# Side-chain replacements in a nanobody against a COQ10 START domain protein

A loop tryptophan is the landmark of this site, a large aromatic ring on a surface otherwise rich in leucines. The target is the coenzyme Q-binding protein COQ10 START domain-containing protein from leotiomyceta, and the binder is a 120-residue nanobody.

Target sequence: MSSAVPLEPWPPKSLSTVLVSASETILPSYASTKISAPAPLVFSTLLDTSTYPEWNTWCPSVTIAAQPDANFDNGSPTTASSPGSQHSPVLQKDTHFTLHVIMDASKPSKTTDTHLRVTDISIPTKQSDYIPVPLLQSPSFTQNLAKVYRVAWTVEGGFVALGLRSERFHEVIVLGQEECEVRTWECLGGILI

Starting nanobody: QVQLVESGGGMVQPGGSLRLSCAASGFTYRTLLSSWVRRAPGKGPEWVSDIVVSNGATYYADSVKGRFTISRDNAKNTLYLQMNSLKPEDTALYYCVKVDEYHMVLFLSWGQGTQVTVSS

Folding the sequences together gives this model.
Amino acid sequence: MSSAVPLEPWPPKSLSTVLVSASETILPSYASTKISAPAPLVFSTLLDTSTYPEWNTWCPSVTIAAQPDANFDNGSPTTASSPGSQHSPVLQKDTHFTLHVIMDASKPSKTTDTHLRVTDISIPTKQSDYIPVPLLQSPSFTQNLAKVYRVAWTVEGGFVALGLRSERFHEVIVLGQEECEVRTWECLGGILI
Amino acid sequence: QVQLVESGGGMVQPGGSLRLSCAASGFTYRTLLSSWVRRAPGKGPEWVSDIVVSNGATYYADSVKGRFTISRDNAKNTLYLQMNSLKPEDTALYYCVKVDEYHMVLFLSWGQGTQVTVSS
């Protein structure tokens, strides 16, 4: 194995998101781990909320409240929406969803709900139109865009009453054909009137 | 589950003082921030003050700066709001709020509120 140049350390001294900059952050939260699996598979699993019962111990249940209107085909002569229509379980930019978080493993039917909106999804072949270029060049974000998959979301509801915002990013970074790194960070801040 | 119980409200004349308390009990999560929020009759919630647990930094709405002081006793797991120079416009139901983290998820817990009434 040859690695001529050490990777820059992560996390940097200051973490930023788009909605909550490093200077506005009260407290960042972050973690990273390596996974012995291809990055595209790991990323698609993270986006597909129907998989969560199989791997997400603390948030096995997700409700999709709204999907962005990918309609799309206005050539259809339907004037009535189906009452039984269900949303795709796959996260897209501007999906509104609720994580049902298990707060006590002995009482899994008791959850605390967190309401979220997806702010960004980007992949190596379709780069973000959400992250400003100067921020994308900062140490918070992976620089080699050919090697990174991203999803981000913001909390809606409750935090607004406190004048606060939060945003969480996930990066799935290609390390090899069967290896990736997942980085996640969230910035809470933005005390507003 | 976390339970938050506020106390210390009551009636007071303009210019008076009150000290609100909020006791937290139940399952212990990593607390990031504690907050006071108030709701005046017929109005929506209004943020009053925050304290960041990790470094003790405090923040205040402009309407209460210089008159209110937020503090926290970590040993007693209790949040306080010292309210001085009270005005009729401070009349509201005051709620204790916590922002906690559990398994990388942030969530809010609210108390039931304590009434503060400022009138002559």

Numbering runs sequentially along each chain and follows no antibody scheme. Nothing here is measured in a lab: both the structures and the effects of each replacement come from a predictive model.

At the outset, the binder's CDR3 touches that tryptophan, target Trp58, along with strand residues such as target Arg168 and Leu188. Binder Trp47 and Val97 lie against target Leu162, in a helix. Each mutant is made from, and compared with, the best design so far, called the template.

## Val52Tyr

Binder Val52, in CDR2, rests against target Ile26. In the Val52Tyr variant, predicted recognition of the target is poorer. The model cannot place this mutant reliably, so there are no new contacts to read. A phenol ring may be too bulky for a spot that fits valine. The template stays as it is.

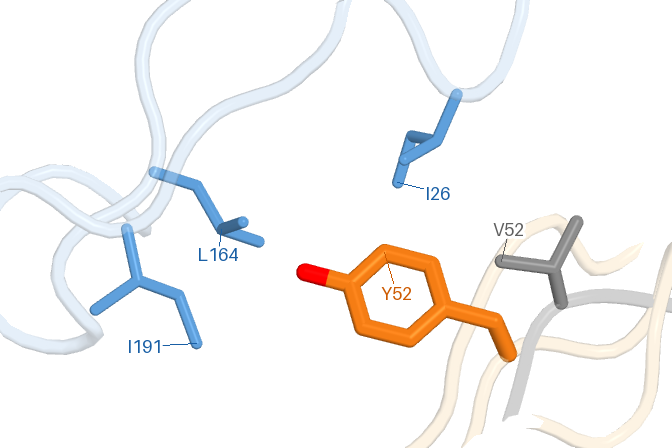
Val52Tyr, with the old side chain in gray, the new one in orange, and target Ile26, Leu164 and Ile191 in blue. Here and below, any dashes link polar atoms that lie close in one sampled model; the text goes by what most predictions agree on, which may be fewer bonds.

## Asp100Leu

Binder Asp100, in CDR3, has no consistent contact with the target. Binding after Asp100Leu is predicted to be stronger. Leucine finds no steady partner either, but binder Val37 now meets target Leu162, and the backbone of binder Leu106 hydrogen bonds to target Thr114. The effect is presumably indirect, perhaps through loop shape or the removal of a charge near a greasy interface. This mutant becomes the template.

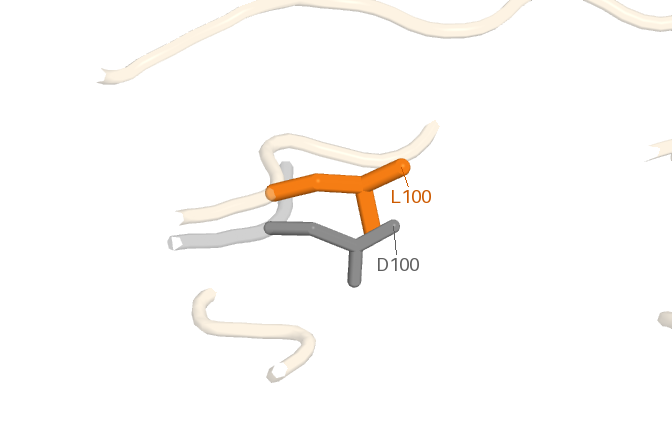
Asp100Leu, with no target residue near enough to be shown.

## Val52Ile

This replacement adds one carbon to binder Val52, the neighbor of target Ile26. For the Val52Ile variant, modelled binding persists essentially unchanged. Isoleucine touches the same residue, suggesting that either branched aliphatic side chain can do the job. The template keeps valine.

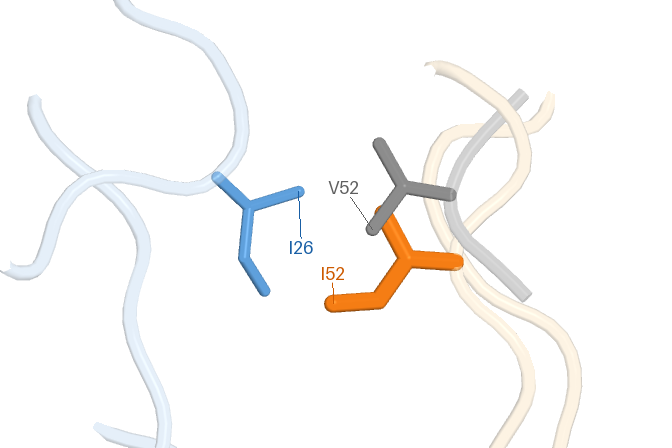
Val52Ile beside target Ile26.

## Tyr102Gly

Binder Tyr102, in CDR3, lies against target Trp58 and Met103, and glycine removes its side chain altogether. Mutant Tyr102Gly shows greatly enhanced predicted binding.

Gly102 only grazes target Arg168, but the nanobody shifts on the target. Binder Tyr29 and Trp47 gain hydrogen bonds to the backbones of target Ile102 and Leu162, respectively, and binder Ser35 reaches that leucine too. In exchange, binder Met104 stops packing against target Tyr30 and Arg168, and binder Val105 leaves target Val101. Losing the ring, or gaining glycine's backbone freedom, probably lets the whole interface settle better. The template now carries Asp100Leu + Tyr102Gly.

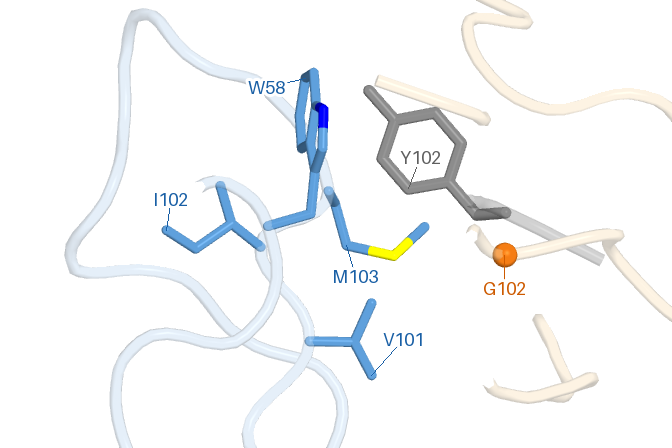
Tyr102Gly with target Trp58, Val101, Ile102 and Met103.

## Ser35Tyr

Binder Ser35, a small CDR1 residue, sits against target Leu162. By the model's reckoning, the Ser35Tyr variant is a far weaker binder than the template. The tyrosine touches target Leu162 and Leu164, and binder Trp110 also reaches Leu162. However, binder Trp47 and Val97 lose their hold on that leucine, including the hydrogen bond from Trp47. The ring seems to crowd out better partners, so serine stays.

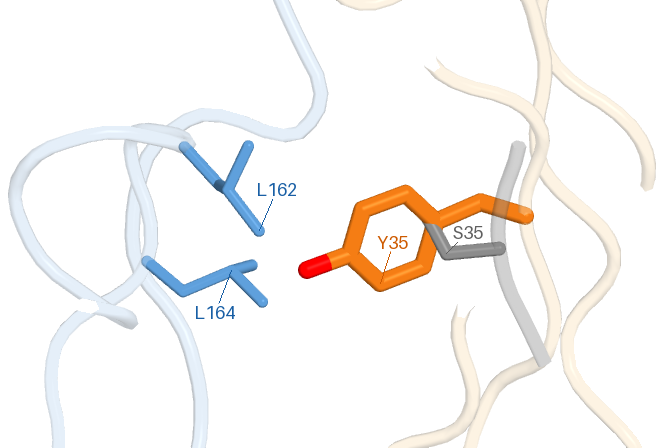
Ser35Tyr next to target Leu162 and Leu164.

## Glu101Thr

Binder Glu101, in CDR3, both leans on target Ser29 and hydrogen bonds to it. In the Glu101Thr variant, computed recognition of the target is much poorer. Threonine keeps the hydrogen bond but not the packing. Some contacts appear, such as binder Leu32 with target Leu188, while the Ser35 contact and Trp47 hydrogen bond from the binder to target Leu162 disappear. A shorter side chain may reach Ser29 only by disturbing the fit elsewhere. Glutamate is retained.

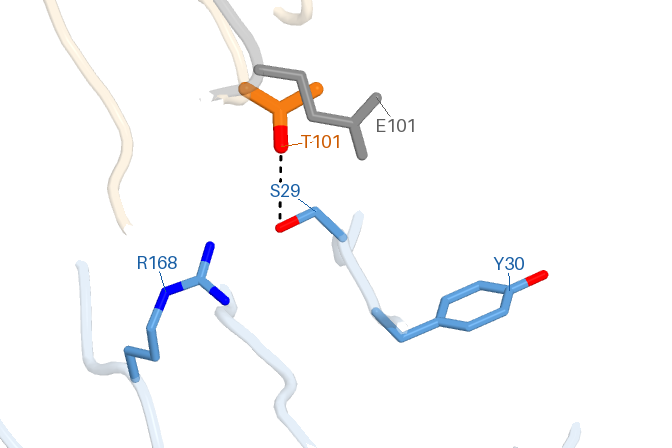
Glu101Thr with target Ser29, Tyr30 and Arg168.

## Leu106Glu

Binder Leu106, in CDR3, nestles among target Phe159, Glu186 and Leu188, and its backbone hydrogen bonds to Glu186. Binding after Leu106Glu is expected to be far weaker. No dependable bound arrangement emerges. A carboxylate here would likely pay twice, by shedding water in hydrophobic surroundings and by repelling target Glu186. The replacement is dropped.

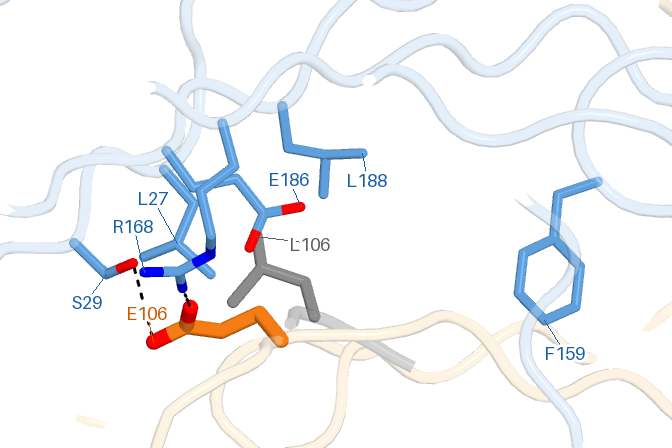
Leu106Glu among target residues including Phe159, Arg168, Glu186 and Leu188.

## Leu33Arg

Binder Leu33, in CDR1, contacts target Leu27 and Leu164. For the Leu33Arg variant, predicted binding deteriorates sharply. The model again gives no trustworthy placement. A plausible reading is that this aliphatic patch offers nothing to compensate for burying a long, charged side chain. The template keeps leucine.

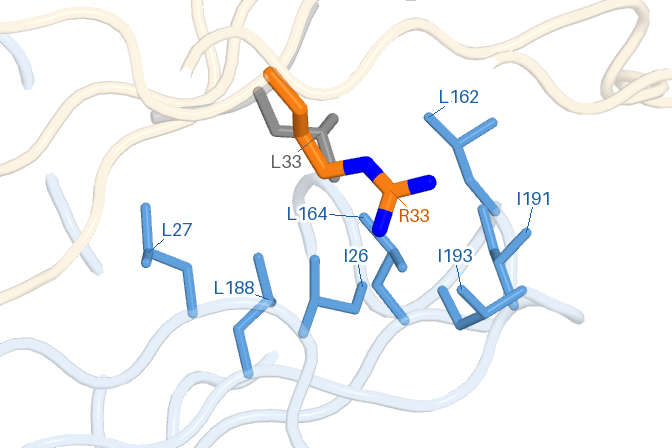
Leu33Arg with nearby target residues including Ile26, Leu27, Leu164 and Ile191.

## Leu106Tyr

Here an aromatic ring replaces binder Leu106 against target Phe159, Glu186 and Leu188. Mutant Leu106Tyr has greatly diminished binding in the model. Tyrosine keeps those neighbors, adds target Ser29 and hydrogen bonds to the backbone of target Leu27. Yet its own backbone bond to target Glu186 is gone, and packing is lost between binder Val99 and target Leu188, and between binder Glu101 and target Ser29. Taken with Leu106Glu, this suggests that the pocket selects for both size and nonpolar character. Leucine remains.

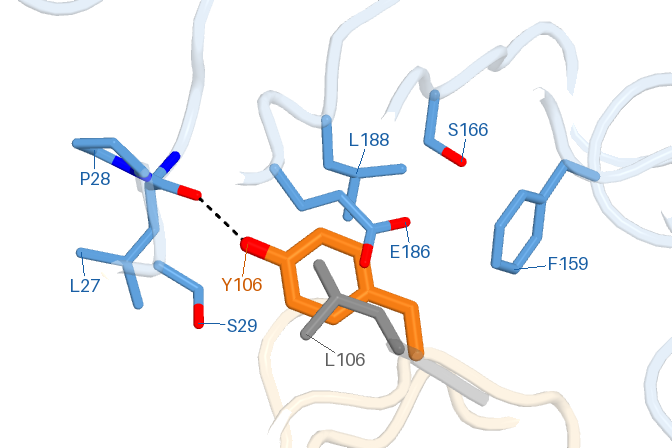
Leu106Tyr with target residues including Leu27, Ser29, Phe159, Glu186 and Leu188.

## Val52Ile with Gly102 in place

Binder Val52 still touches target Ile26 in the shifted template, and is again replaced by isoleucine. By the model's reckoning, this variant is about as good a binder as the template. Ile52 keeps the contact, and binder Thr28 picks up target Trp58 to no clear benefit. The extra carbon appears to be tolerated in either arrangement, and it is not carried forward.

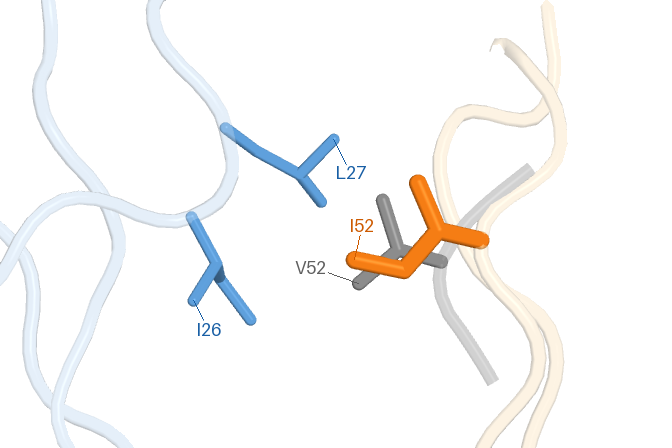
Val52Ile alongside target Ile26 and Leu27.

## Leu108Val

Binder Leu108, in CDR3, spans Gly158, Phe159 and Leu162 on the target's helix. In the Leu108Val variant, predicted recognition is far poorer. Valine reaches only Phe159. Binder Tyr29 gains target Val101, but binder Leu33 loses target Leu164 and binder Trp47 loses its hydrogen bond. Valine is probably too short to cover this face of the helix, so the template is unchanged.

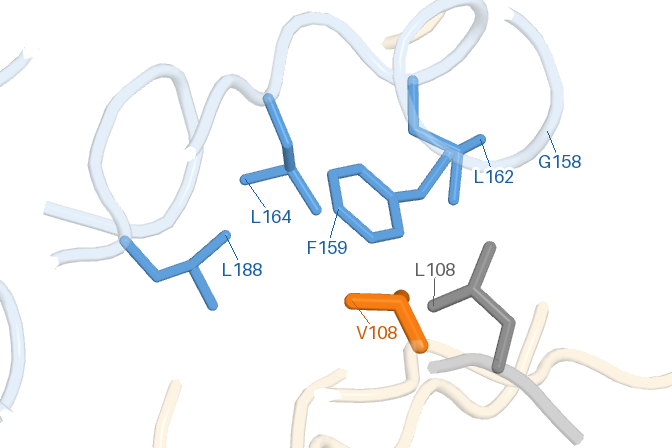
Leu108Val facing target Gly158, Phe159, Leu162, Leu164 and Leu188.

## Gly102Glu

Binder Gly102, which just brushes target Arg168, receives a charged side chain. Binding after Gly102Glu is computed to be much weaker. Glutamate finds no lasting partner, and the contacts that binder Tyr29, Ser35 and Trp47 gained with glycine are undone, although Tyr29 bonds to the backbone of target Met103 instead. Since tyrosine and glutamate both fare far worse than glycine, small size or flexibility is likely what counts. Glycine stays.

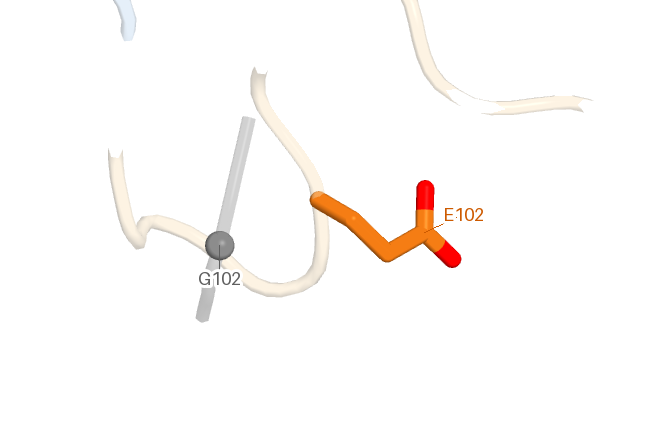
Gly102Glu, with no target residue within drawing range.

## Val105His

Binder Val105, in CDR3, sits on the target's strand residues Leu99 and Thr114. For the Val105His variant, expected binding deteriorates badly. Histidine contacts target Cys59 and Val101 instead. Binder Met104 picks up target Tyr30 and Ala31, while binder Leu33 and Ser35 lose target Leu164 and Leu162, respectively. The larger, more polar ring apparently cannot use valine's niche, and the replacement is discarded.

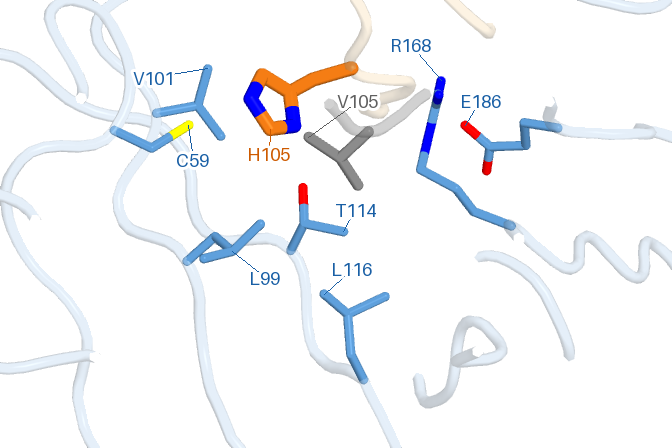
Val105His among target residues including Cys59, Leu99, Val101 and Thr114.

## Glu101Ser

Serine replaces binder Glu101, the packing and hydrogen-bonding partner of target Ser29. Mutant Glu101Ser shows strongly diminished predicted binding. The new side chain hardly reaches Ser29, and no other contact changes stand out. With threonine also doing poorly, glutamate's length, its charge or both seem to matter. The template retains it.

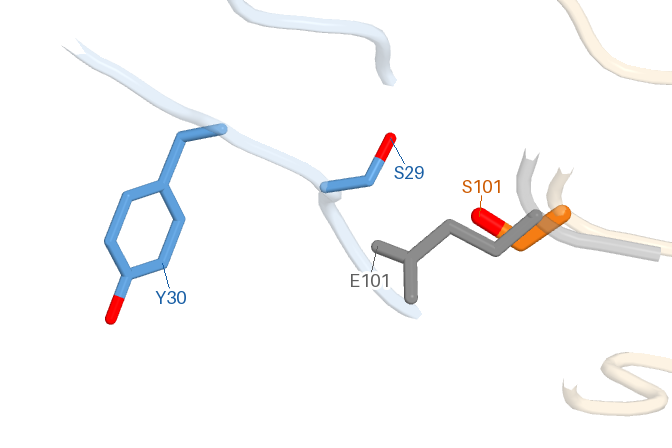
Glu101Ser near target Ser29 and Tyr30.

## Met104Gly

Binder Met104, in CDR3, tucks against target Tyr52 and Trp153 while its backbone hydrogen bonds to target Arg168. By the model's reckoning, the Met104Gly variant is a much weaker binder than the template. The backbone bond survives, but the aromatic contacts vanish and the nanobody moves. Binder Val105 gains target Val101, whereas binder Ser35 and Val97 come off target Leu162. Methionine's flexible, sulfur-containing side chain suits aromatic neighbors and probably anchors the loop, so it is kept.

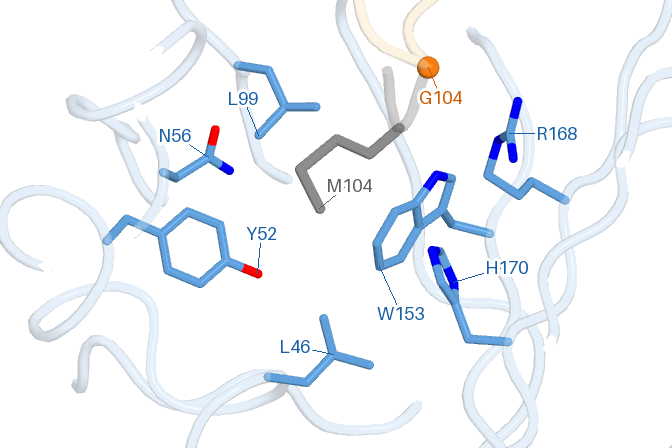
Met104Gly with target residues including Leu46, Tyr52, Trp153 and Arg168.

## Asp100Leu + Tyr102Gly

The best design overall carries Asp100Leu + Tyr102Gly. It is predicted to bind far better than the starting nanobody, though confidence in its modelled interface is only moderate.

Final nanobody: QVQLVESGGGMVQPGGSLRLSCAASGFTYRTLLSSWVRRAPGKGPEWVSDIVVSNGATYYADSVKGRFTISRDNAKNTLYLQMNSLKPEDTALYYCVKVLEGHMVLFLSWGQGTQVTVSS

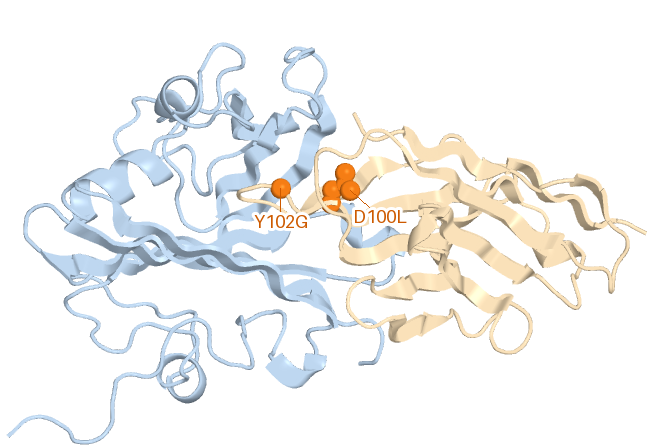
The whole final complex, with the target in pale blue, the binder in pale orange, and the Asp100Leu + Tyr102Gly replacements as orange spheres.

## What this target wants from a binder

The predictions favor a closely fitted, hydrophobic CDR3. Binder Met104 lies against target Tyr52 and Trp153, compact Val105 against target Leu99 and Thr114, and Leu106 and Leu108 around target Phe159. They also favor glutamate at binder position 101 to reach target Ser29, glycine at 102, and leucine over aspartate at 100, although the last two make little or no direct contact. Binder His103 and Phe107 meet target Trp58 and Met103, respectively, but no replacement tests them.

Outside CDR3, the model prefers a nonpolar residue at binder position 33, a small one at 35, and valine or isoleucine at 52. The grip of binder Ser35, Trp47 and Val97 on target Leu162 looks worth protecting, since it loosens in many of the poorer mutants.

The predictions argue against charge at binder positions 33 and 106, rings at 35, 52, 102, 105 and 106, and shorter side chains at 101, 104 and 108. On this surface, they favor side chains that fit without displacing their neighbors, even when a larger one would touch more of the target.